# Tuning an antibody against a DUF2750 protein

The starting design is an antibody Fv seated against a mostly helical surface of its target, a DUF2750 domain-containing protein from Aeromonadales. All structures and binding effects here are computed, not measured.

Target: MSDSHQQDYQRFLDEVTANHVMWGVRFGEEWVVCDSSEFEDTEVMPVWSTEAEAKAQCIDEWAEYIPFEISLAEFLEVWVEDMSEDGVRIGPNWDEDLDGVELDVLELVKALA

Starting design: VH: QVQLQQPGTDLVKPGASVKLSCKASGYTYPNYFIHWVKQRPGQGLEWIGNIWTLVDKTNQNEKFKNKATLTVDKSSSTAYMHLSSLTSEDSAVYYCAILRPRYDYWGQGTTLTVSS VL: DIVMTQSQKFMSTSVGDRVSVTCKASQNVNKYVAWYQQKPGQSPKALIYSASTRASGVPDRFTGSGSGTDFTLTISDVQSEDLTEYFCEQLYNLLYTFGGGTKLEIK

Co-folded model of the target and the binder:
Amino acid sequence: MSDSHQQDYQRFLDEVTANHVMWGVRFGEEWVVCDSSEFEDTEVMPVWSTEAEAKAQCIDEWAEYIPFEISLAEFLEVWVEDMSEDGVRIGPNWDEDLDGVELDVLELVKALA
Amino acid sequence: QVQLQQPGTDLVKPGASVKLSCKASGYTYPNYFIHWVKQRPGQGLEWIGNIWTLVDKTNQNEKFKNKATLTVDKSSSTAYMHLSSLTSEDSAVYYCAILRPRYDYWGQGTTLTVSS
Amino acid sequence: DIVMTQSQKFMSTSVGDRVSVTCKASQNVNKYVAWYQQKPGQSPKALIYSASTRASGVPDRFTGSGSGTDFTLTISDVQSEDLTEYFCEQLYNLLYTFGGGTKLEIK
């Protein structure tokens, strides 16, 4: 894990805590998920602390996708439960190459507290 | 299925304290909030605060920070609200709730009467 | 604190009418507003979340709209059971607040 990825993760925590929103990328009702780099048969949902960063990912195979807002309250009360049930991990503030910190969603919840 | 069970009434004297309970059953997910809401007779709803069950952290209306203390006992799935230094202004129905965006669960409320 | 204001405490309407209940936030809360219905002697019940999405089991005659600071709950084809009280609530941050409530009464 690089120092820049850890800095991106810390920025995610700071900005989401300050602004109360995060952003995924969605087409219709389908959210972007990626394969885990750490575990087999495991998906990771990338999320960003700004709309601009999420929008920057809407290229190539995701060109028809749009940035979509998730409030911190909705994330904590709904998304965490759904992701935990599905075994989906979370990837906060991944870079242009979709590299970054990957963690269990309940670990992110504790860090946001 | 999911139920929040609250005692129906409680009668207390001014200056005393009371501990209101809210037992959750049928809700098994580890990360949720128990909200507490006050409603005086003929008045609207007033959010007191909540407790975040995963991390035992509270968010609280500033108006109530010296009046109400929120706790949870995870082993019994029971949330508690301790109200101190009771006055007639504390006479109200107190609801506990799980407030999910798509659906919500509310207790039936505890009617607290502070006799003057 | 984010203040949620329902400027009309009472509104008169008739069965079959269309009525709109308004709610104003003291700052931008994006779409993070819910609407609740409360019948006398009962606990509140969610009708709308995220400004415009109906909660499970809520009839189509209830619609929500707005974003930012101005929000509206509209009831089309008012039924007699709808003549009760409605509250907005902001869920923008973890310090939730309710509006003062609006009671719908028969005209």
């Amino acid at each position: 894990m690089s120092d820049s990825h850890q800095q991106d993760y810390q920025r995610f925590l700071d900005e989401v805590t300050a602004n109360h929103v995060m952003w995924g990328v969605r087409f219709g009702e389908e959210w972007v998920v990626c394969d885990s780099s750490e575990f087999e048969d495991t998906e990771v949902m990338p999320v960003w602390s700004t709309e601009a960063e999420a929008k920057a990912q809407c290229i190539d195979e995701w060109a028809e996708y749009i940035p979509f807002e998730i409030s911190l309250a909705e994330f904590l009360e709904v998304w965490v439960e759904d992701m935990s049930e599905d075994g989906v991990r979370i990837g906060p503030n991944w870079d242009e190459d979709l590299d970054g910190v990957e963690l269990d969603v309940l670990e992110l919840v504790k860090a946001l507290a | 299925q999911v139920q929040l069970q609250q005692p129906g009434t409680d009668l207390v004297k001014p200056g005393a304290s009371v501990k209101l309970s809210c037992k959750a059953s049928g809700y098994t997910y580890p990360n949720y909030f128990i909200h507490w809401v006050k409603q005086r007779p003929g008045q609207g709803l007033e959010w007191i605060g909540n407790i975040w069950t995963l991390v035992d952290k509270t968010n609280q209306n500033e108006k109530f920070k010296n009046k109400a203390t929120l706790t949870v006992d995870k082993s019994s799935s029971t949330a508690y609200m301790h109200l101190s230094s009771l006055t007639s202004e504390d006479s109200a129905v107190y609801y506990c709730a799980i407030l999910r965006p798509r659906y919500d669960y509310w207790g039936q409320g505890t009617t607290l009467t502070v006799s003057s | 604190d984010i203040v949620m204001t329902q400027s009309q405490k009472f509104m008169s309407t008739s069965v079959g009418d269309r009525v709109s209940v308004t709610c104003k936030a003291s700052q931008n809360v994006n779409k993070y507003v819910a609407w609740y219905q409360q019948k006398p002697g009962q606990s509140p019940k969610a009708l709308i979340y995220s400004a415009s999405t109906r909660a499970s089991g809520v009839p189509d005659r209830f619609t929500g709209s707005g974003s930012g600071t101005d929000f509206t709950l509209t009831i089309s084809d008012v039924q007699s059971e709808d003549l009760t009280e409605y509250f907005c609530e902001q869920l923008y941050n973890l310090l939730y607040t309710f509006g003062g409530g609006t009671k719908l009464e028969i005209k």

H: and L: mark the heavy and light chains, unprefixed residues belong to the target, and numbering runs sequentially along each chain.

The heavy chain covers L76, V80 and V109 and hydrogen-bonds to E77 and E81. The light chain meets H20, E69, S71 and A73. Each variant is built on the incumbent, the best design so far.

## H:R100I

Q: H:R100 in CDR-H3 forms a salt bridge with E81 and hydrogen-bonds to the E77 backbone. With H:R100I, is predicted binding tighter, looser or the same?

A: About the same. Isoleucine only grazes E77 and V78, so the arginine's bonds seem dispensable here.

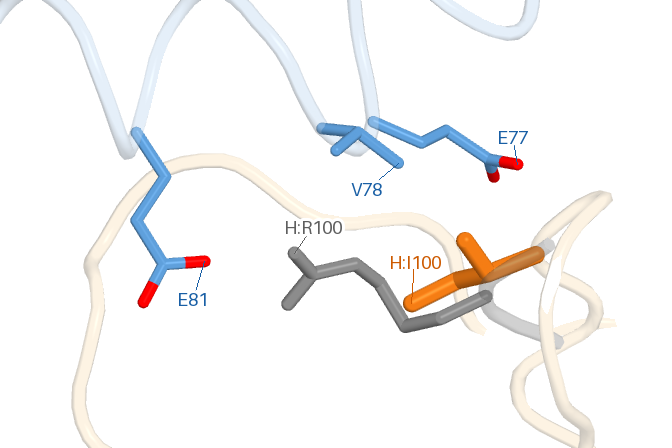
H:R100I near E77, V78 and E81, with the old side chain gray, the new one orange and target residues blue. These views use one predicted model apiece and draw its polar contacts as dashes; the text counts only contacts that most of the models share.

## H:L99A

Q: H:L99 in CDR-H3 just brushes E77. Is H:L99A a predicted gain in affinity?

A: No, modelled affinity is essentially unchanged. Alanine also brushes E77, suggesting that leucine's extra bulk contributes little.

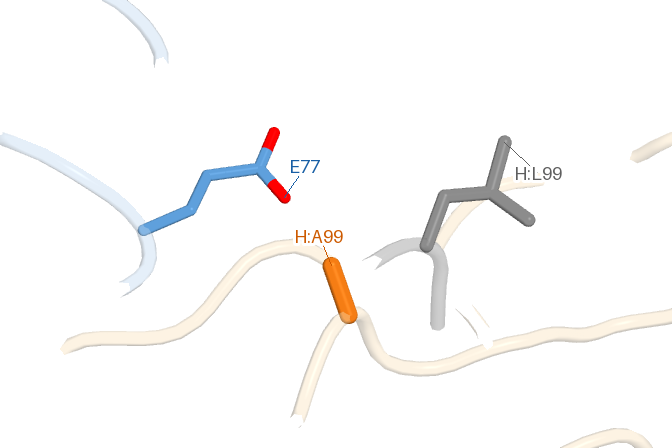
H:L99A beside E77.

## L:Y32W and L:Y92I

Q: L:Y32 in CDR-L1 hydrogen-bonds to E69 and the S71 backbone, while L:Y92 in CDR-L3 skims N19 and H20. Does L:Y32W with L:Y92I retain, exceed or fall short of the incumbent's predicted binding?

A: It roughly retains it. Tryptophan bonds to E69 and spreads across I70, S71 and E74, while isoleucine skims H20 and S71. The broader contact brings no net benefit in this pairing.

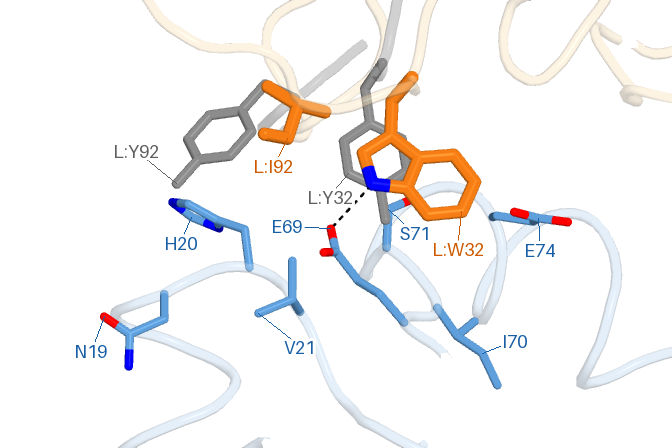
L:Y32W and L:Y92I with N19, H20, E69, S71 and E74.

## L:Y32S

Q: L:Y32 lies against E69 and S71, bonding to both. Is the L:Y32S variant predicted to be a better binder than the incumbent?

A: Yes, and it becomes the incumbent. Serine hydrogen-bonds to S71, L:S50 gains a bond to E74, and H:R102 forms a salt bridge with D82. Removing the ring may let neighbouring loops settle more favorably.

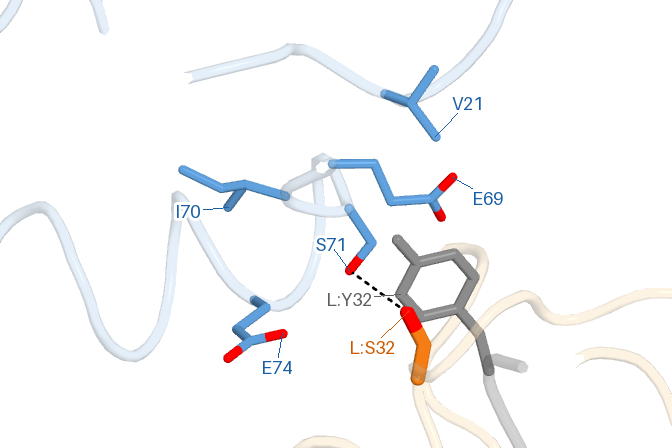
L:Y32S near E69, S71 and E74.

## H:P101F

Q: H:P101 in CDR-H3 rests on V78. Say we introduce H:P101F: gain, loss or no real difference in predicted binding?

A: A gain, and the change is kept. Phenylalanine still meets V78, and its larger nonpolar surface probably covers this part of the helix better. That apparently outweighs the light chain's lost hydrogen bonds to E69 and S71.

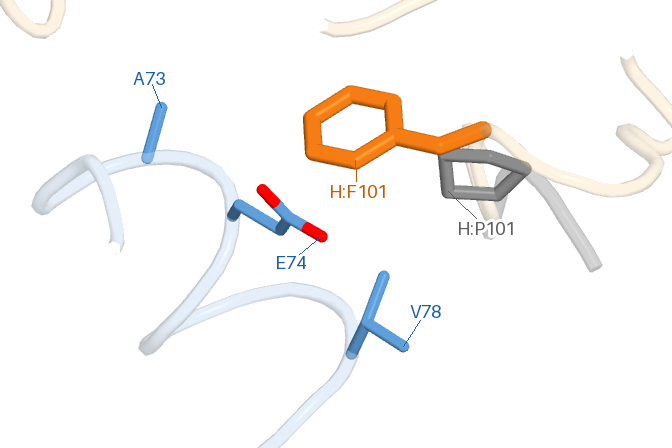
H:P101F with A73, E74 and V78.

## H:N31S and H:R100L

Q: H:N31 in CDR-H1 hydrogen-bonds to the L76 backbone, and H:R100 now forms salt bridges with E81 and D82. Does predicted binding get better or worse with H:N31S plus H:R100L?

A: Worse, most likely. Serine only grazes V80 and L106, leucine sits loosely by E77, V78 and E81, and H:Y29 loses its bond to S84. Since H:R100I was tolerated earlier, losing the asparagine may matter, but neither change is isolated.

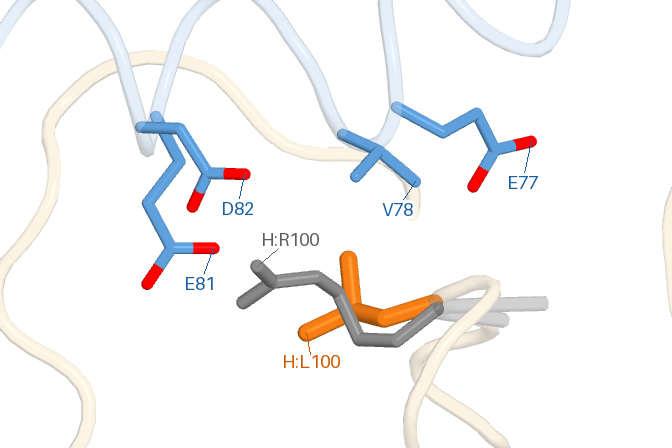
H:R100L near E77, V78, E81 and D82.

## H:F33Y

Q: H:F33 in CDR-H1 presses against L76 and E77. What is the verdict on H:F33Y: tighter, looser or the same predicted binding?

A: Much the same, so the incumbent stays. Tyrosine keeps both contacts and hydrogen-bonds to the L76 backbone, but H:N31 loses its own bond there. One bond seems simply to replace another.

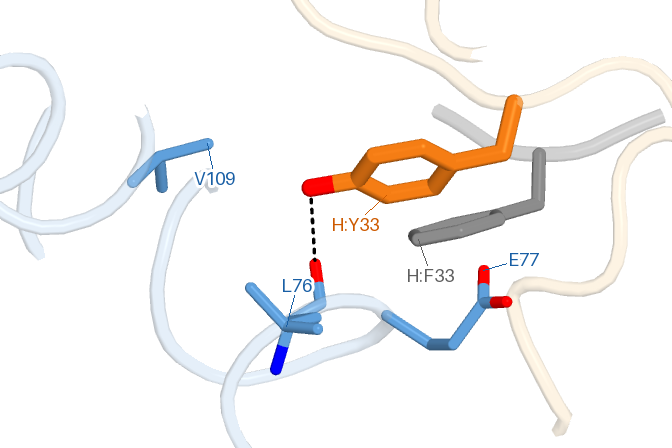
H:F33Y with L76, E77 and V109.

## L:K31R

Q: L:K31 in CDR-L1 lies against E69. Does L:K31R raise predicted affinity?

A: Yes, modelled affinity improves, and the change is carried forward. Arginine also lies against E69, and H:R100 gains contact with V78. Its broader charged group may suit the glutamate, though no salt bridge appears and the contacts explain little.

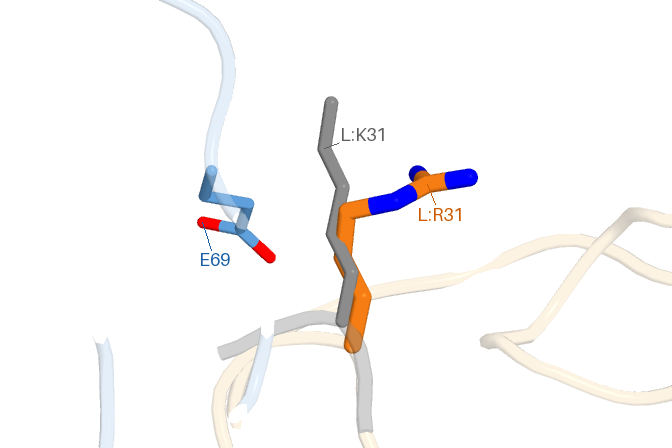
L:K31R beside E69.

## H:Y27F

Q: H:Y27 in CDR-H1 hydrogen-bonds to E81. Does H:Y27F retain, exceed or fall short of the incumbent's predicted binding?

A: It falls short. Lacking the hydroxyl, the ring has no lasting hold on the target. A purely nonpolar group probably makes a poor neighbour for E81.

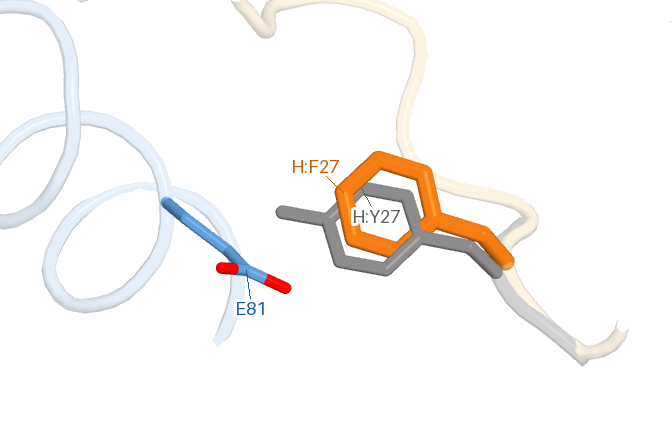
H:Y27F near E81.

## L:Y96V

Q: L:Y96 in CDR-L3 now touches A73 and hydrogen-bonds to E77. Is the L:Y96V variant predicted to outperform the incumbent?

A: No, it is predicted to be a far poorer binder. Valine loses both contacts, presumably because it has neither the reach nor a hydroxyl to offer the glutamate.

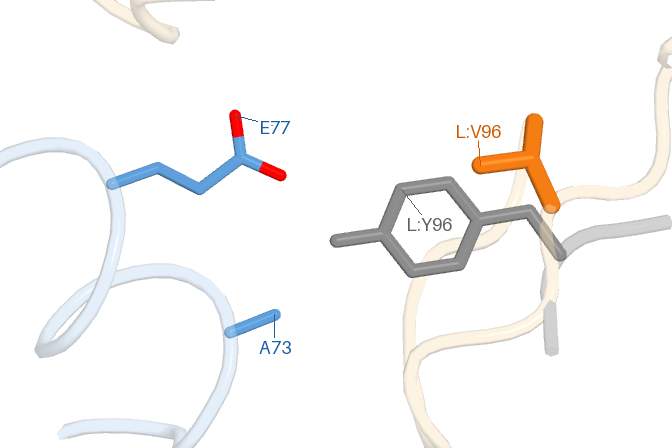
L:Y96V with A73 and E77.

## L:L94V

Q: L:L94 in CDR-L3 nestles among L72, A73 and L76. Suppose we make L:L94V: gain, loss or no real difference in predicted binding?

A: A loss. Valine no longer engages this nonpolar patch, and H:F101 loses contact with A73 and E74. The side chain is hydrophobic but probably too short.

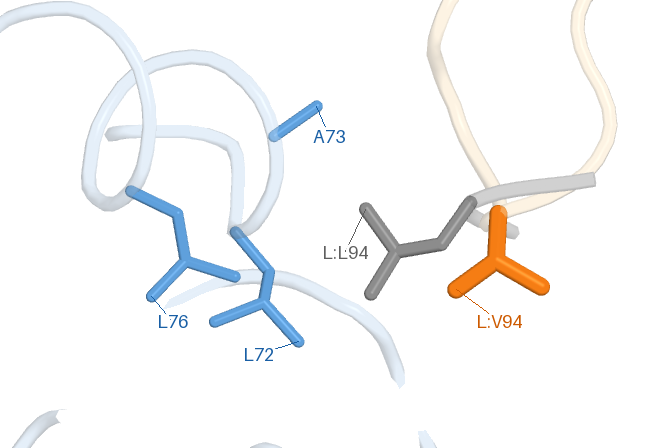
L:L94V near L72, A73 and L76.

## H:V55I and L:Y92P

Q: H:V55 in CDR-H2 touches K110 and A113, and L:Y92 now rests against H20. Is predicted binding better or worse with H:V55I plus L:Y92P?

A: Far worse, most likely. Isoleucine keeps only A113, proline loses H20, and H:L54 comes off V109. Proline may distort CDR-L3, but either change could be responsible.

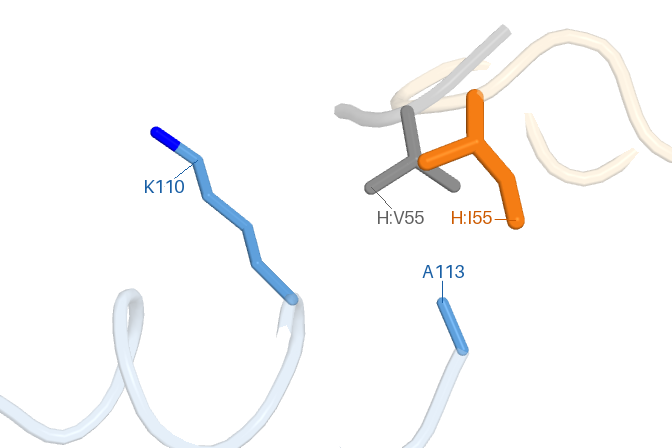
H:V55I with K110 and A113.

## H:Y27L and L:Y92N

Q: H:Y27 bonds to E81, and L:Y92 leans on H20. With H:Y27L and L:Y92N, is predicted binding tighter, looser or the same?

A: Looser. Leucine makes no stable contact, and asparagine only skims H20. This fits the cost of a nonpolar residue seen with H:Y27F, although L:Y92N may contribute.

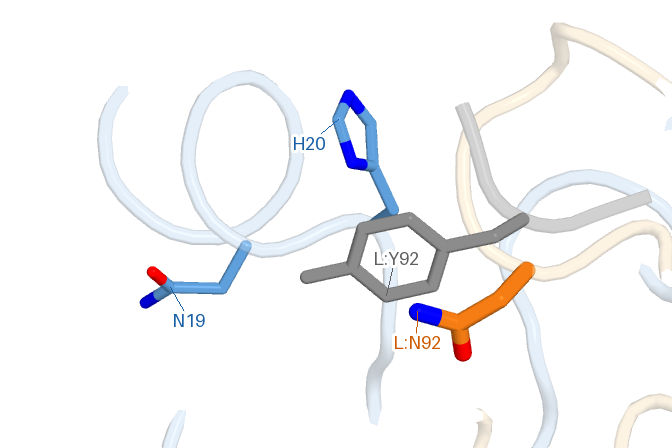
L:Y92N near N19 and H20.

## H:Y27Q and H:L54Y

Q: H:Y27 bonds to E81, while H:L54 in CDR-H2 touches V109 and K110. Do H:Y27Q and H:L54Y together raise predicted affinity?

A: Yes, modelled affinity improves, and both join the incumbent. Glutamine only brushes E81, the new tyrosine lies across L106 and K110, and H:Y29 also reaches L106. Better coverage of that helix may offset the lost bond, while glutamine keeps a polar group near E81. Their contributions cannot be separated.

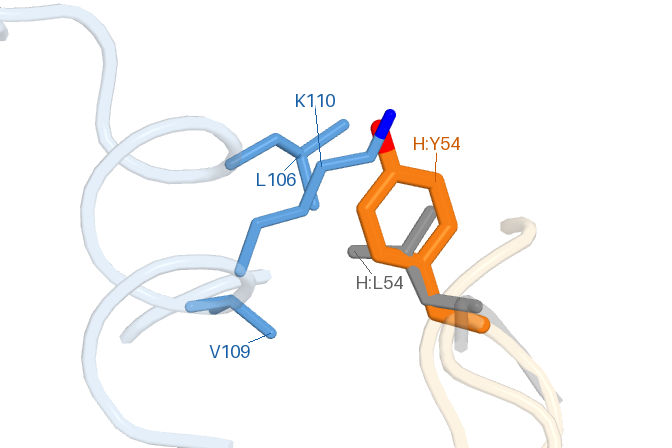
H:L54Y with L106, V109 and K110.

## H:V55T and L:Y92F

Q: H:V55 contacts K110 and A113, and L:Y92 contacts H20. Does H:V55T with L:Y92F retain, exceed or fall short of the incumbent's predicted binding?

A: It falls short. Threonine keeps only K110, while phenylalanine touches N19 and H20. H:Y29 loses V80 and L106, and H:N31 loses its bond to the L76 backbone. A disturbed heavy-chain fit is plausible, with neither change singled out.

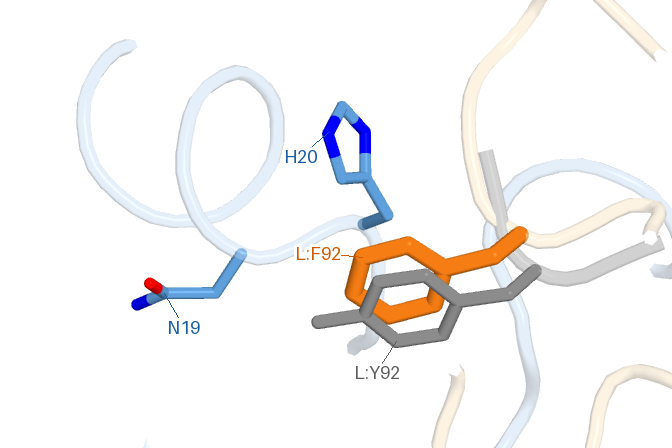
L:Y92F beside N19 and H20.

## L:R31L and L:L94F

Q: L:R31 lies against E69, and L:L94 against A73 and L76. Is the variant with L:R31L and L:L94F predicted to be the better binder?

A: No, it is predicted to be far poorer. Leucine touches F68 and E69, and phenylalanine covers L72, A73 and L76, but H:Y29 loses its bond to S84 and H:W52 loses V109. The missing charge near E69, an oversized ring, or both could be the cause.

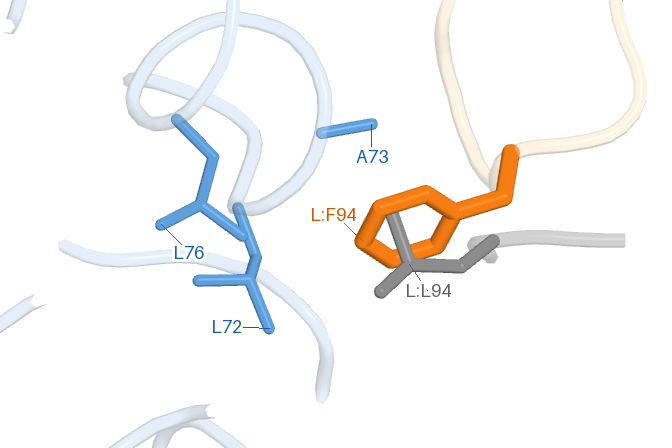
L:L94F with L72, A73 and L76.

## The resulting design

The best design overall carries L:Y32S, H:P101F, L:K31R, H:Y27Q and H:L54Y. It is predicted to bind far better than the start, with a confidently modelled interface.

Final design: VH: QVQLQQPGTDLVKPGASVKLSCKASGQTYPNYFIHWVKQRPGQGLEWIGNIWTYVDKTNQNEKFKNKATLTVDKSSSTAYMHLSSLTSEDSAVYYCAILRFRYDYWGQGTTLTVSS VL: DIVMTQSQKFMSTSVGDRVSVTCKASQNVNRSVAWYQQKPGQSPKALIYSASTRASGVPDRFTGSGSGTDFTLTISDVQSEDLTEYFCEQLYNLLYTFGGGTKLEIK

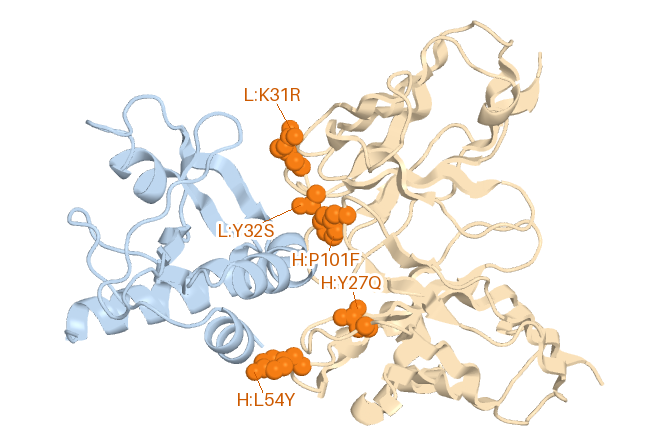
The whole final complex, with the target pale blue, the binder pale orange and side chains that differ from the start as orange spheres.

## What this target wants

The predictions favor close coverage of the surface from A73 to E81. That means tyrosine at L:96 bonding to E77, leucine at L:94 against A73 and L76, and phenylalanine at H:101 spanning A73, E74, E77 and V78. Either phenylalanine or tyrosine serves at H:33. H:N31 and H:H35 add hydrogen bonds to the L76 backbone and E77, while H:Y29 covers V80 and bonds to S84.

Around L106, V109, K110 and A113, the favored design uses H:W52, H:Y54 and H:V55, although H:Y54 is tested only alongside H:Q27. Near E69 and S71, the predictions prefer arginine at L:31 and a small serine at L:32.

They argue against shortening L:Y96 or L:L94 to valine, and against nonpolar residues at H:27. Replacing H:V55 or L:Y92 never helps, though these are only changed in pairs. Extra contacts or hydrogen bonds do not guarantee a predicted gain, so judge each change by what happens across the whole interface.